The target was a nucleotidyltransferase from Actinomycetes.

Target sequence: MPQIIDAPVDVELTSDGDPRAFVWNRFEHTVIGQPQAVFKRTRWWENAGSPTRIDTELWRLDASRGGEEQRRYDLRRGADGTWTLALDWG

Starting antibody Fv, with heavy (HC) and light (LC) chains each numbered sequentially: VH: EVQLVQSGAEVKKPGSSVKVSCKASGGTFSRDAISWVRQAPGQGLEWMGGINLNHGKTNYAQKFQGRVTITADESTSTAYMELSSLRSEDTAVYYCARLDVLSEIPPYSWGQGTLVTVSS VL: NFMLTQPHSVSESPGKTVTISCTRSSGSIELIVIYWYQQRPGSAPTTVIYREDQRPSGVPDRFSGSIDSSSNSASLTISGLKTEDEADYYCQSRDLSRSVTVFGGGTKLTVL

Predicted starting complex, target first:
């Protein structure tokens, strides 16, 4: 069962802007293989006023904290450039 | 445990280059990261750059960009730091160290240090 | 970029307790991992605390580390001070967003 984490994290990027590592729970996790960029999502909320657009980057990737089995995670980058560890898929 | 053993002291003239070696023993060289840190007389520790052996990429402190080159040879378990265009201000003890947070093994290995003296 | 700020020096008597601070200048201390190194005169540094509060094998349990989010700082605490603890102490972390390593300026501990 995936766990919602939704915690801020520092992320190291490659020169191409792909996630390479992140710090969570006092460990640095290294991305294994190719991270998958899931769409920049634009969400529109239809209220009495104008729709609100929210741009995010969502990345799905496998990572390991050295010696440990890899786990699958979702990392999200908000419009302000901050990163969040969104999900731990196991 | 991993031990780091560095090459011996060097005396260099201004404008020349120095290449310091750092041999790792007692462990696996792959999946490590090696940083280079220097310390001028009476001064604090100054990070110069490092190499992450998991993906082979190097990173350098902005101050040393263009003058420092960090490499590694997995077949000999040895990392290298080359500093070019030496000046008297580069007189320091140069350390290699494992400062990587990626390992379950604590990053607490420091080389013994290599004194590089730059004088006319 | 953030800096790690340490007091220049601290002193205390044998048998007492000292605390050395390491303050992050911008961003939260909770988002980075803090390491502490001891350097005796003429020697290479050695690690006394890793991952904020963990001791490597061989480091006495009178060395401890902690994080204080309200002051945005890490602390190295040495209880039961001994004269052999007289050394320079450095905190260190990584700034992953810039792929760089950050050291504090160092603290000279004098045991009087």
């Amino acid at each position: 069962m995936p766990q919602i984490i939704d915690a801020p994290v520092d992320v190291e990027l490659t020169s191409d802007g792909d996630p390479r590592a992140f710090v969570w729970n006092r460990f640095e996790h290294t991305v294994i293989g190719q991270p998958q960029a899931v769409f920049k999502r634009t969400r529109w909320w239809e209220n009495a006023g104008s729709p609100t657009r929210i741009d995010t980057e969502l990345w799905r990737l496998d990572a390991s904290r050295g010696g440990e089995e890899q786990r699958r995670y979702d990392l999200r980058r908000g419009a302000d450039g901050t990163w969040t560890l969104a999900l731990d898929w196991g | 445990e991993v031990q780091l053993v560095q090459s011996g002291a060097e005396v260099k003239k201004p404008g020349s280059s120095v290449k310091v070696s750092c041999k790792a023993s007692g462990g696996t060289f792959s999946r490590d990261a090696i940083s280079w840190v220097r310390q001028a007389p009476g001064q604090g520790l100054e990070w110069m750059g490092g190499i992450n052996l998991n993906h082979g990429k190097t990173n350098y402190a902005q101050k040393f960009q263009g003058r420092v080159t960090i490499t590694a040879d997995e077949s000999t378990s040895t990392a290298y730091m080359e500093l070019s265009s030496l000046r008297s201000e580069d007189t320091a003890v140069y350390y290699c160290a494992r400062l990587d947070v990626l390992s379950e093994i604590p990053p607490y290995s420091w080389g013994q240090g290599t004194l590089v003296t730059v004088s006319s | 970029n953030f800096m790690l700020t340490q007091p220049h020096s601290v002193s205390e008597s044998p048998g007492k307790t000292v605390t050395i601070s390491c303050t992050r200048s911008s961003g939260s201390i909770e988002l980075i991992v803090i390491y502490w190194y001891q350097q005796r005169p003429g020697s290479a540094p050695t690690t006394v605390i890793y991952r904020e509060d963990q001791r490597p094998s061989g480091v006495p349990d009178r060395f401890s580390g902690s994080i204080d989010s309200s002051s945005n700082s890490a602390s190295l605490t040495i209880s039961g001070l001994k004269t052999e603890d007289e050394a320079d102490y450095y905190c260190q972390s990584r700034d992953l967003s810039r792929s760089v390593t950050v050291f504090g300026g160092g603290t000279k501990l004098t045991v009087l």

All structures and binding outcomes described here were predicted by computation, and none was measured experimentally.

## Trial 1: LC L96K

LC L96K, in CDR-L3, was predicted to weaken binding greatly relative to the starting template. The leucine had rested against target D10, E12, A21, F22 and V23, whereas the lysine variant could not be placed reliably. Despite the nearby acidic residues, this strand surface probably suited a nonpolar side chain better than a partly buried charge.

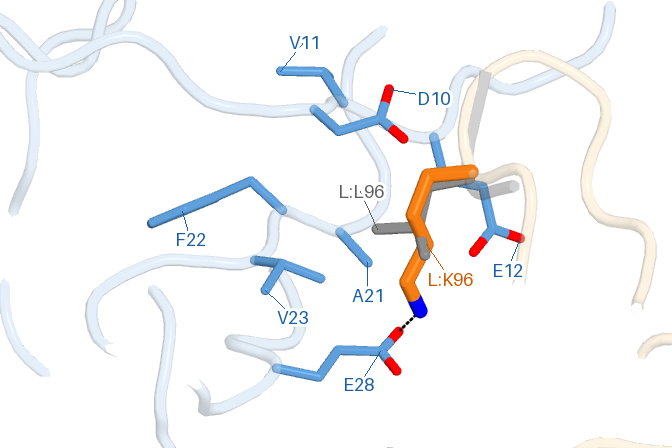
LC L96K is shown with the old side chain in gray, the new one in orange and target residues, including D10, E12 and V23, in blue. Throughout, dashed lines are the polar contacts of just the one model drawn; the discussion ignores those that don't recur across predictions.

## Trial 2: LC E52D

LC E52D, in CDR-L2, gave a predicted gain and became the template. Glutamate had both packed against target R26 and formed a salt bridge with it. Aspartate kept only the bridge, while HC E104 gained contact with target F27. The shorter acid may have held the charge pair with less flexibility to lose.

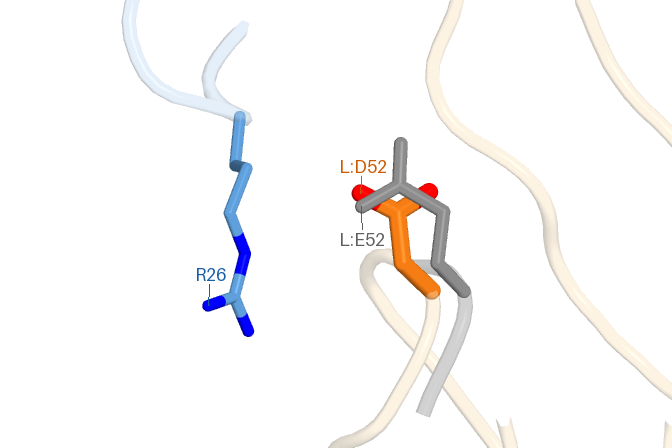
LC E52D is shown beside target R26.

## Trial 3: LC L96N

LC L96N produced a large predicted loss. Leucine had covered target D10, V11, E12, F22 and V23, but no dependable complex emerged with asparagine. Since asparagine is neutral and similar in size, the likely problem it shared with lysine was the loss of leucine's branched hydrophobic surface.

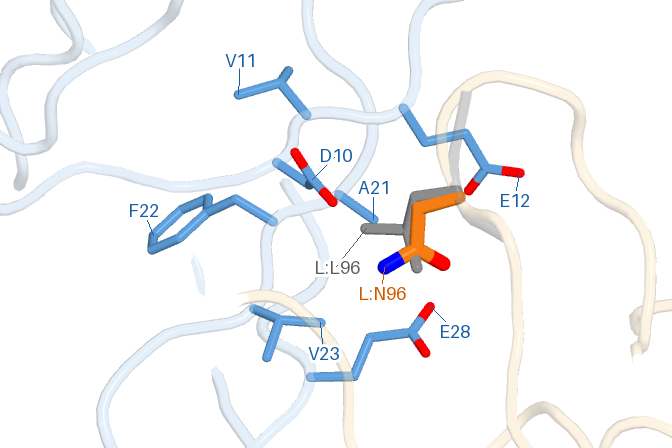
LC L96N is overlaid on the template's pose near target D10, E12, F22 and V23.

## Trial 4: LC R51N

LC R51N, in CDR-L2, was predicted to weaken binding. Arginine had lain against target R26 and F27, while asparagine reached only F27. LC V33 picked up contact with F27, but HC E104 lost its contacts, including a salt bridge to target R65. Arginine's length appeared useful, even beside another positive residue.

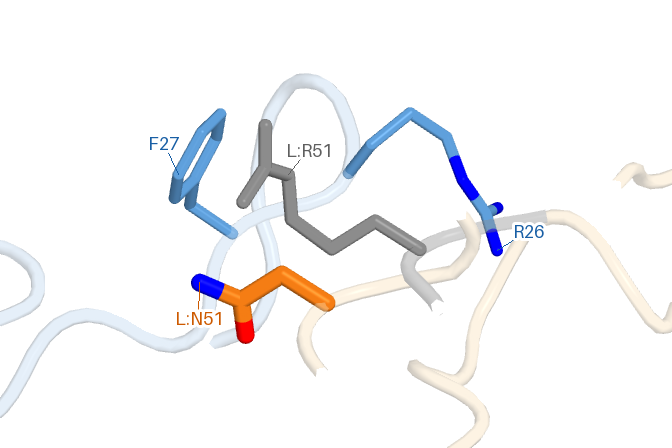
LC R51N is shown with target R26 and F27.

## Trial 5: HC K57Y

HC K57Y, in CDR-H2, was predicted to strengthen binding and was carried forward. Lysine had touched target R20, bringing two positive charges together. Tyrosine preserved the contact without the charge, so relief of repulsion was a plausible cause. Elsewhere, HC L102 gained contact with target T30, and LC L96 lost contact with target V11.

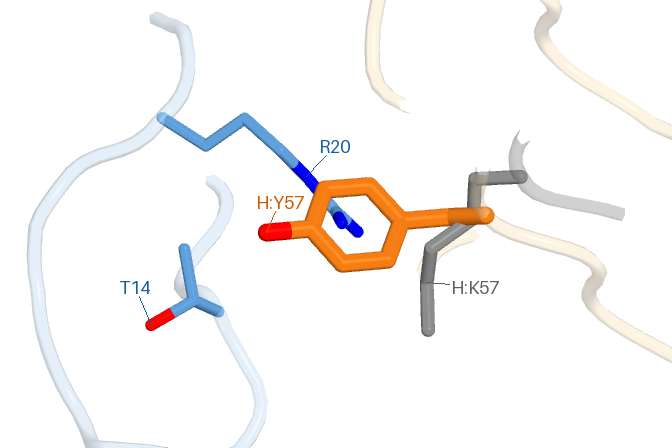
HC K57Y is shown near target T14 and R20.

## Trial 6: LC R51Y

A large predicted loss followed LC R51Y. Like asparagine, tyrosine retained target F27 but gave up R26, and HC L102 also lost contact with target E28. Aromatic bulk apparently could not replace arginine's flexible reach, although the contacts did not clearly explain the size of the loss.

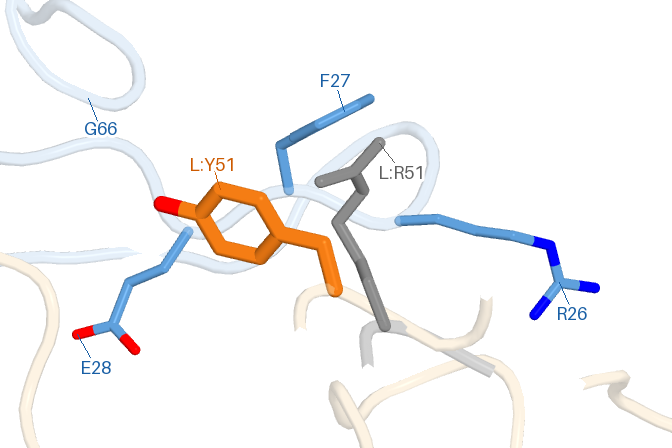
LC R51Y is shown with target R26, F27, E28 and G66.

## Trial 7: LC I32E

LC I32E, in CDR-L1, was predicted to weaken binding sharply. Isoleucine had hydrogen-bonded to target R26 through its backbone, and the variant's binding position was uncertain. Glutamate has the same backbone atoms, so the mutation may have disturbed the loop's shape or brought a negative charge too near target D10.

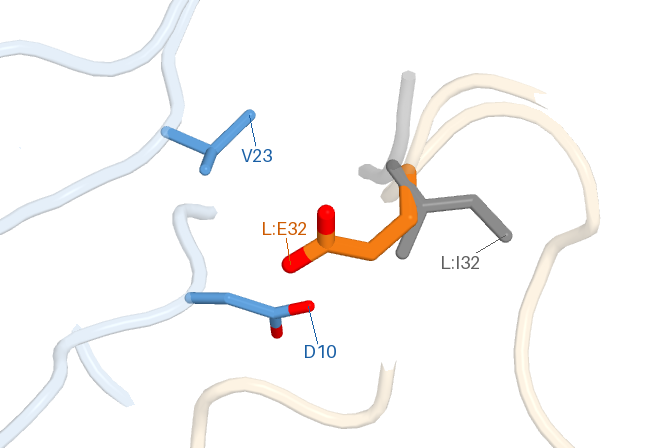
LC I32E is shown near target D10 and V23.

## Trial 8: HC E104Y

HC E104Y, in CDR-H3, left predicted binding about the same and was not adopted. Glutamate had contacted target F27 and formed a salt bridge with target R65. Tyrosine lay against F27 and G66, while HC L102 lost contact with target E28 and T30. The new packing may have roughly offset what was given up.

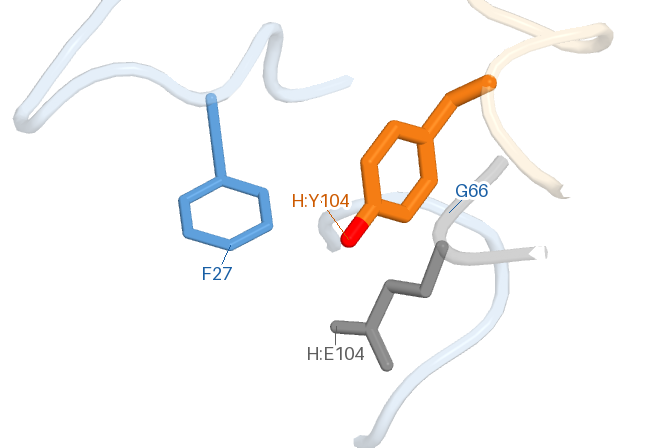
HC E104Y is shown with target F27 and G66, with the template overlaid on the variant's pose.

## Trial 9: HC Y57S

HC Y57S made little predicted difference, and the template kept tyrosine. The ring had rested on target R20, which serine only grazed. That so small a residue served about as well suggested that the gain from HC K57Y had come mainly from removing the positive charge.

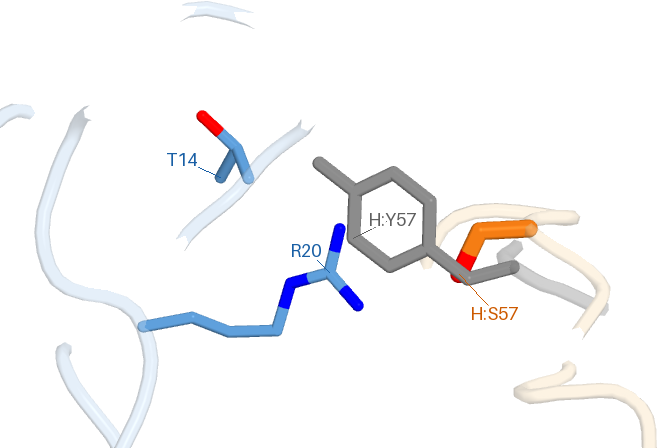
HC Y57S is shown beside target T14 and R20.

## Trial 10: LC L31V

LC L31V, in CDR-L1, brought a predicted loss. Both side chains contacted target P8, and the differences lay elsewhere. LC L96 gained a backbone hydrogen bond to target D10, but LC D95 came close to that same acid, and HC L102 lost target T30. Shortening the side chain may have shifted the binder into a less favorable position.

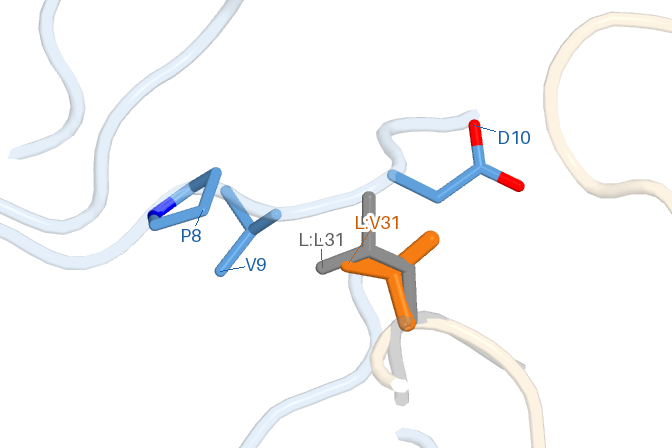
LC L31V is shown with target P8, V9 and D10.

## Trial 11: LC E30M

LC E30M, also in CDR-L1, was predicted to be about neutral and was not retained. Both residues hydrogen-bonded to target R26 through the backbone, which probably explained why exchanging an acidic side chain for a nonpolar one mattered little.

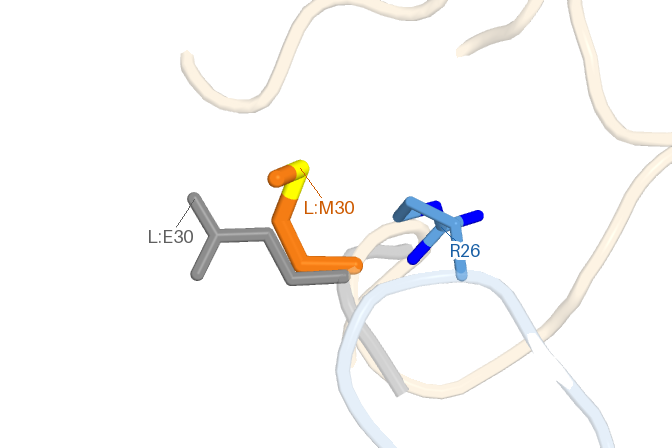
LC E30M is shown beside target R26.

## Trial 12: LC S99W

LC S99W, in CDR-L3, caused a large predicted loss. Serine had sat against target E12 and hydrogen-bonded to it, whereas tryptophan yielded no trustworthy binding arrangement. The mutation removed the hydroxyl and probably crowded a small polar site.

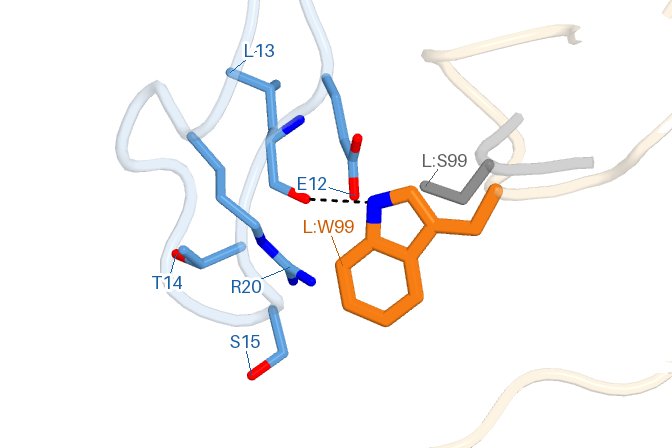
LC S99W is shown among target residues including E12, T14 and R20.

## Trial 13: HC N54F

HC N54F, in CDR-H2, was predicted to strengthen binding and entered the template. Asparagine had made no consistent target contact, but phenylalanine packed against target T30 and I32, plausibly covering exposed nonpolar surface.

New hydrogen bonds also joined HC H55 to the backbone of target V31, HC Y57 to target E12, and the backbones of HC L102 and target G67. Although L102 lost contact with target E28, the ring may have helped seat both heavy-chain loops.

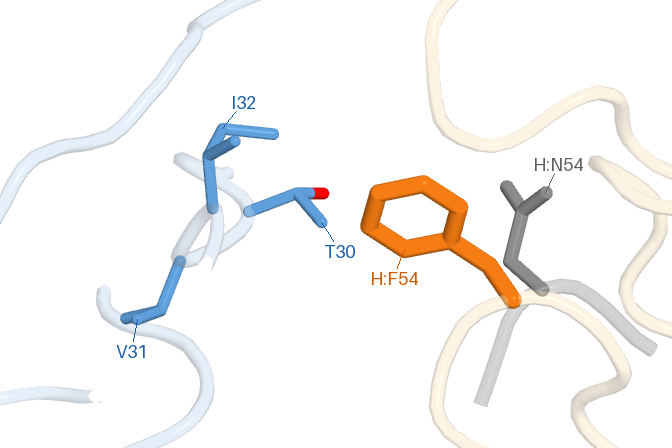
HC N54F is shown with target T30, V31 and I32.

## Trial 14: LC S99T

With LC S99T, predicted binding was essentially unchanged, so serine stayed. Threonine preserved the packing and hydrogen bond with target E12 but lacked the bond that serine now made to target R20. Together with the tryptophan result, this suggested that a compact hydroxyl-bearing residue facing E12 was sufficient.

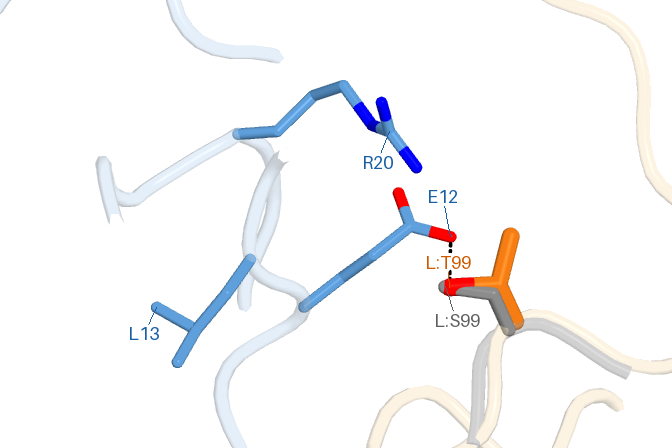
LC S99T is shown near target E12, L13 and R20.

## Trial 15: LC I29W

LC I29W, in CDR-L1, was predicted to weaken binding. Isoleucine had scarcely reached target R26. Tryptophan made a backbone hydrogen bond to it, and LC L31 gained contact with target V9. However, hydrogen bonds were lost between HC L102 and target G67 and between LC S99 and target R20. The bulky ring may have reshaped its loop at a cost to the wider interface.

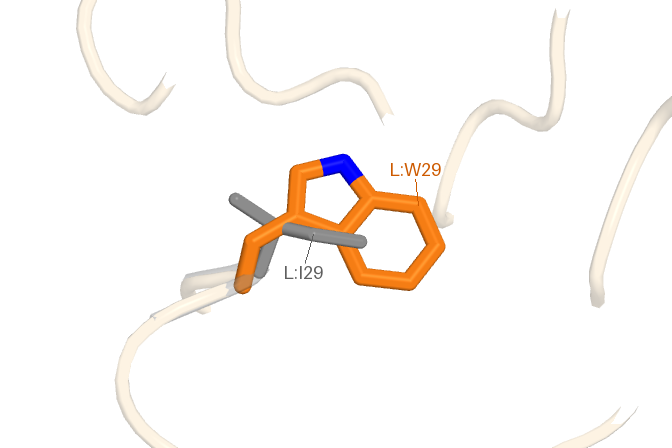
LC I29W is shown with no target residue close enough to be drawn.

## Trial 16: LC V33R

LC V33R, in CDR-L1, led to a large predicted loss. Valine had packed against target R26, and the arginine variant could not be positioned with confidence. A long, positive side chain there probably introduced both crowding and repulsion.

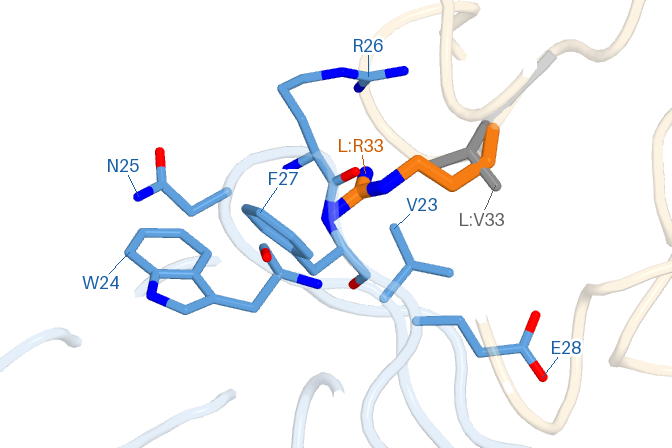
LC V33R is overlaid on the template's pose beside target residues V23 through E28.

## The final design and the target's preferences

The best design combined HC N54F/K57Y with LC E52D. It showed a large predicted gain over the start, and its interface was modelled with confidence.

Final sequence: VH: EVQLVQSGAEVKKPGSSVKVSCKASGGTFSRDAISWVRQAPGQGLEWMGGINLFHGYTNYAQKFQGRVTITADESTSTAYMELSSLRSEDTAVYYCARLDVLSEIPPYSWGQGTLVTVSS VL: NFMLTQPHSVSESPGKTVTISCTRSSGSIELIVIYWYQQRPGSAPTTVIYRDDQRPSGVPDRFSGSIDSSSNSASLTISGLKTEDEADYYCQSRDLSRSVTVFGGGTKLTVL

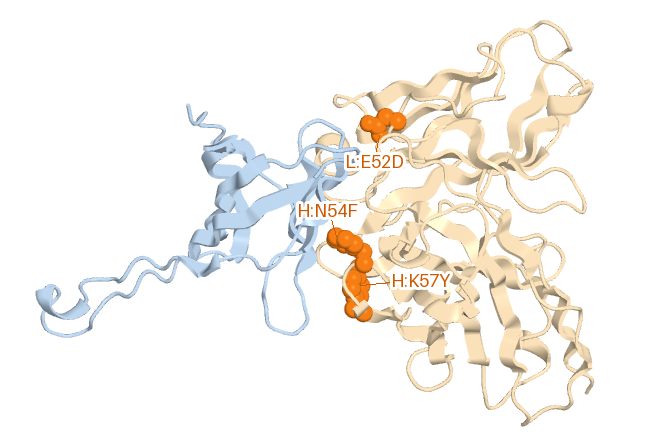
The final complex is shown with the target in pale blue, the binder in pale orange and the side chains that differ from the start as orange spheres.

In CDR-L3, the predictions favored hydrophobic LC L96 against target residues 10–12 and 21–23, and serine or threonine at LC 99 facing target E12. LC R94 formed salt bridges with target E12 and E28, although it was never varied.

Around target R26, they favored a short acid at LC 52, a small nonpolar residue at LC 33 and the long arginine at LC 51, which also reached target F27. The aliphatic LC I29, L31 and I32 were each preferred to the replacement tried.

On the heavy chain, they favored an aromatic ring at HC 54 against target T30 and I32, and an uncharged residue at HC 57 beside target R20. HC 104 and LC 30 each tolerated a very different side chain.

The predictions argued against polar or charged residues at LC 96, positive charge at LC 33 or HC 57, an acid at LC 32, shortening LC 31 or 51, and bulky rings at LC 29, 51 or 99.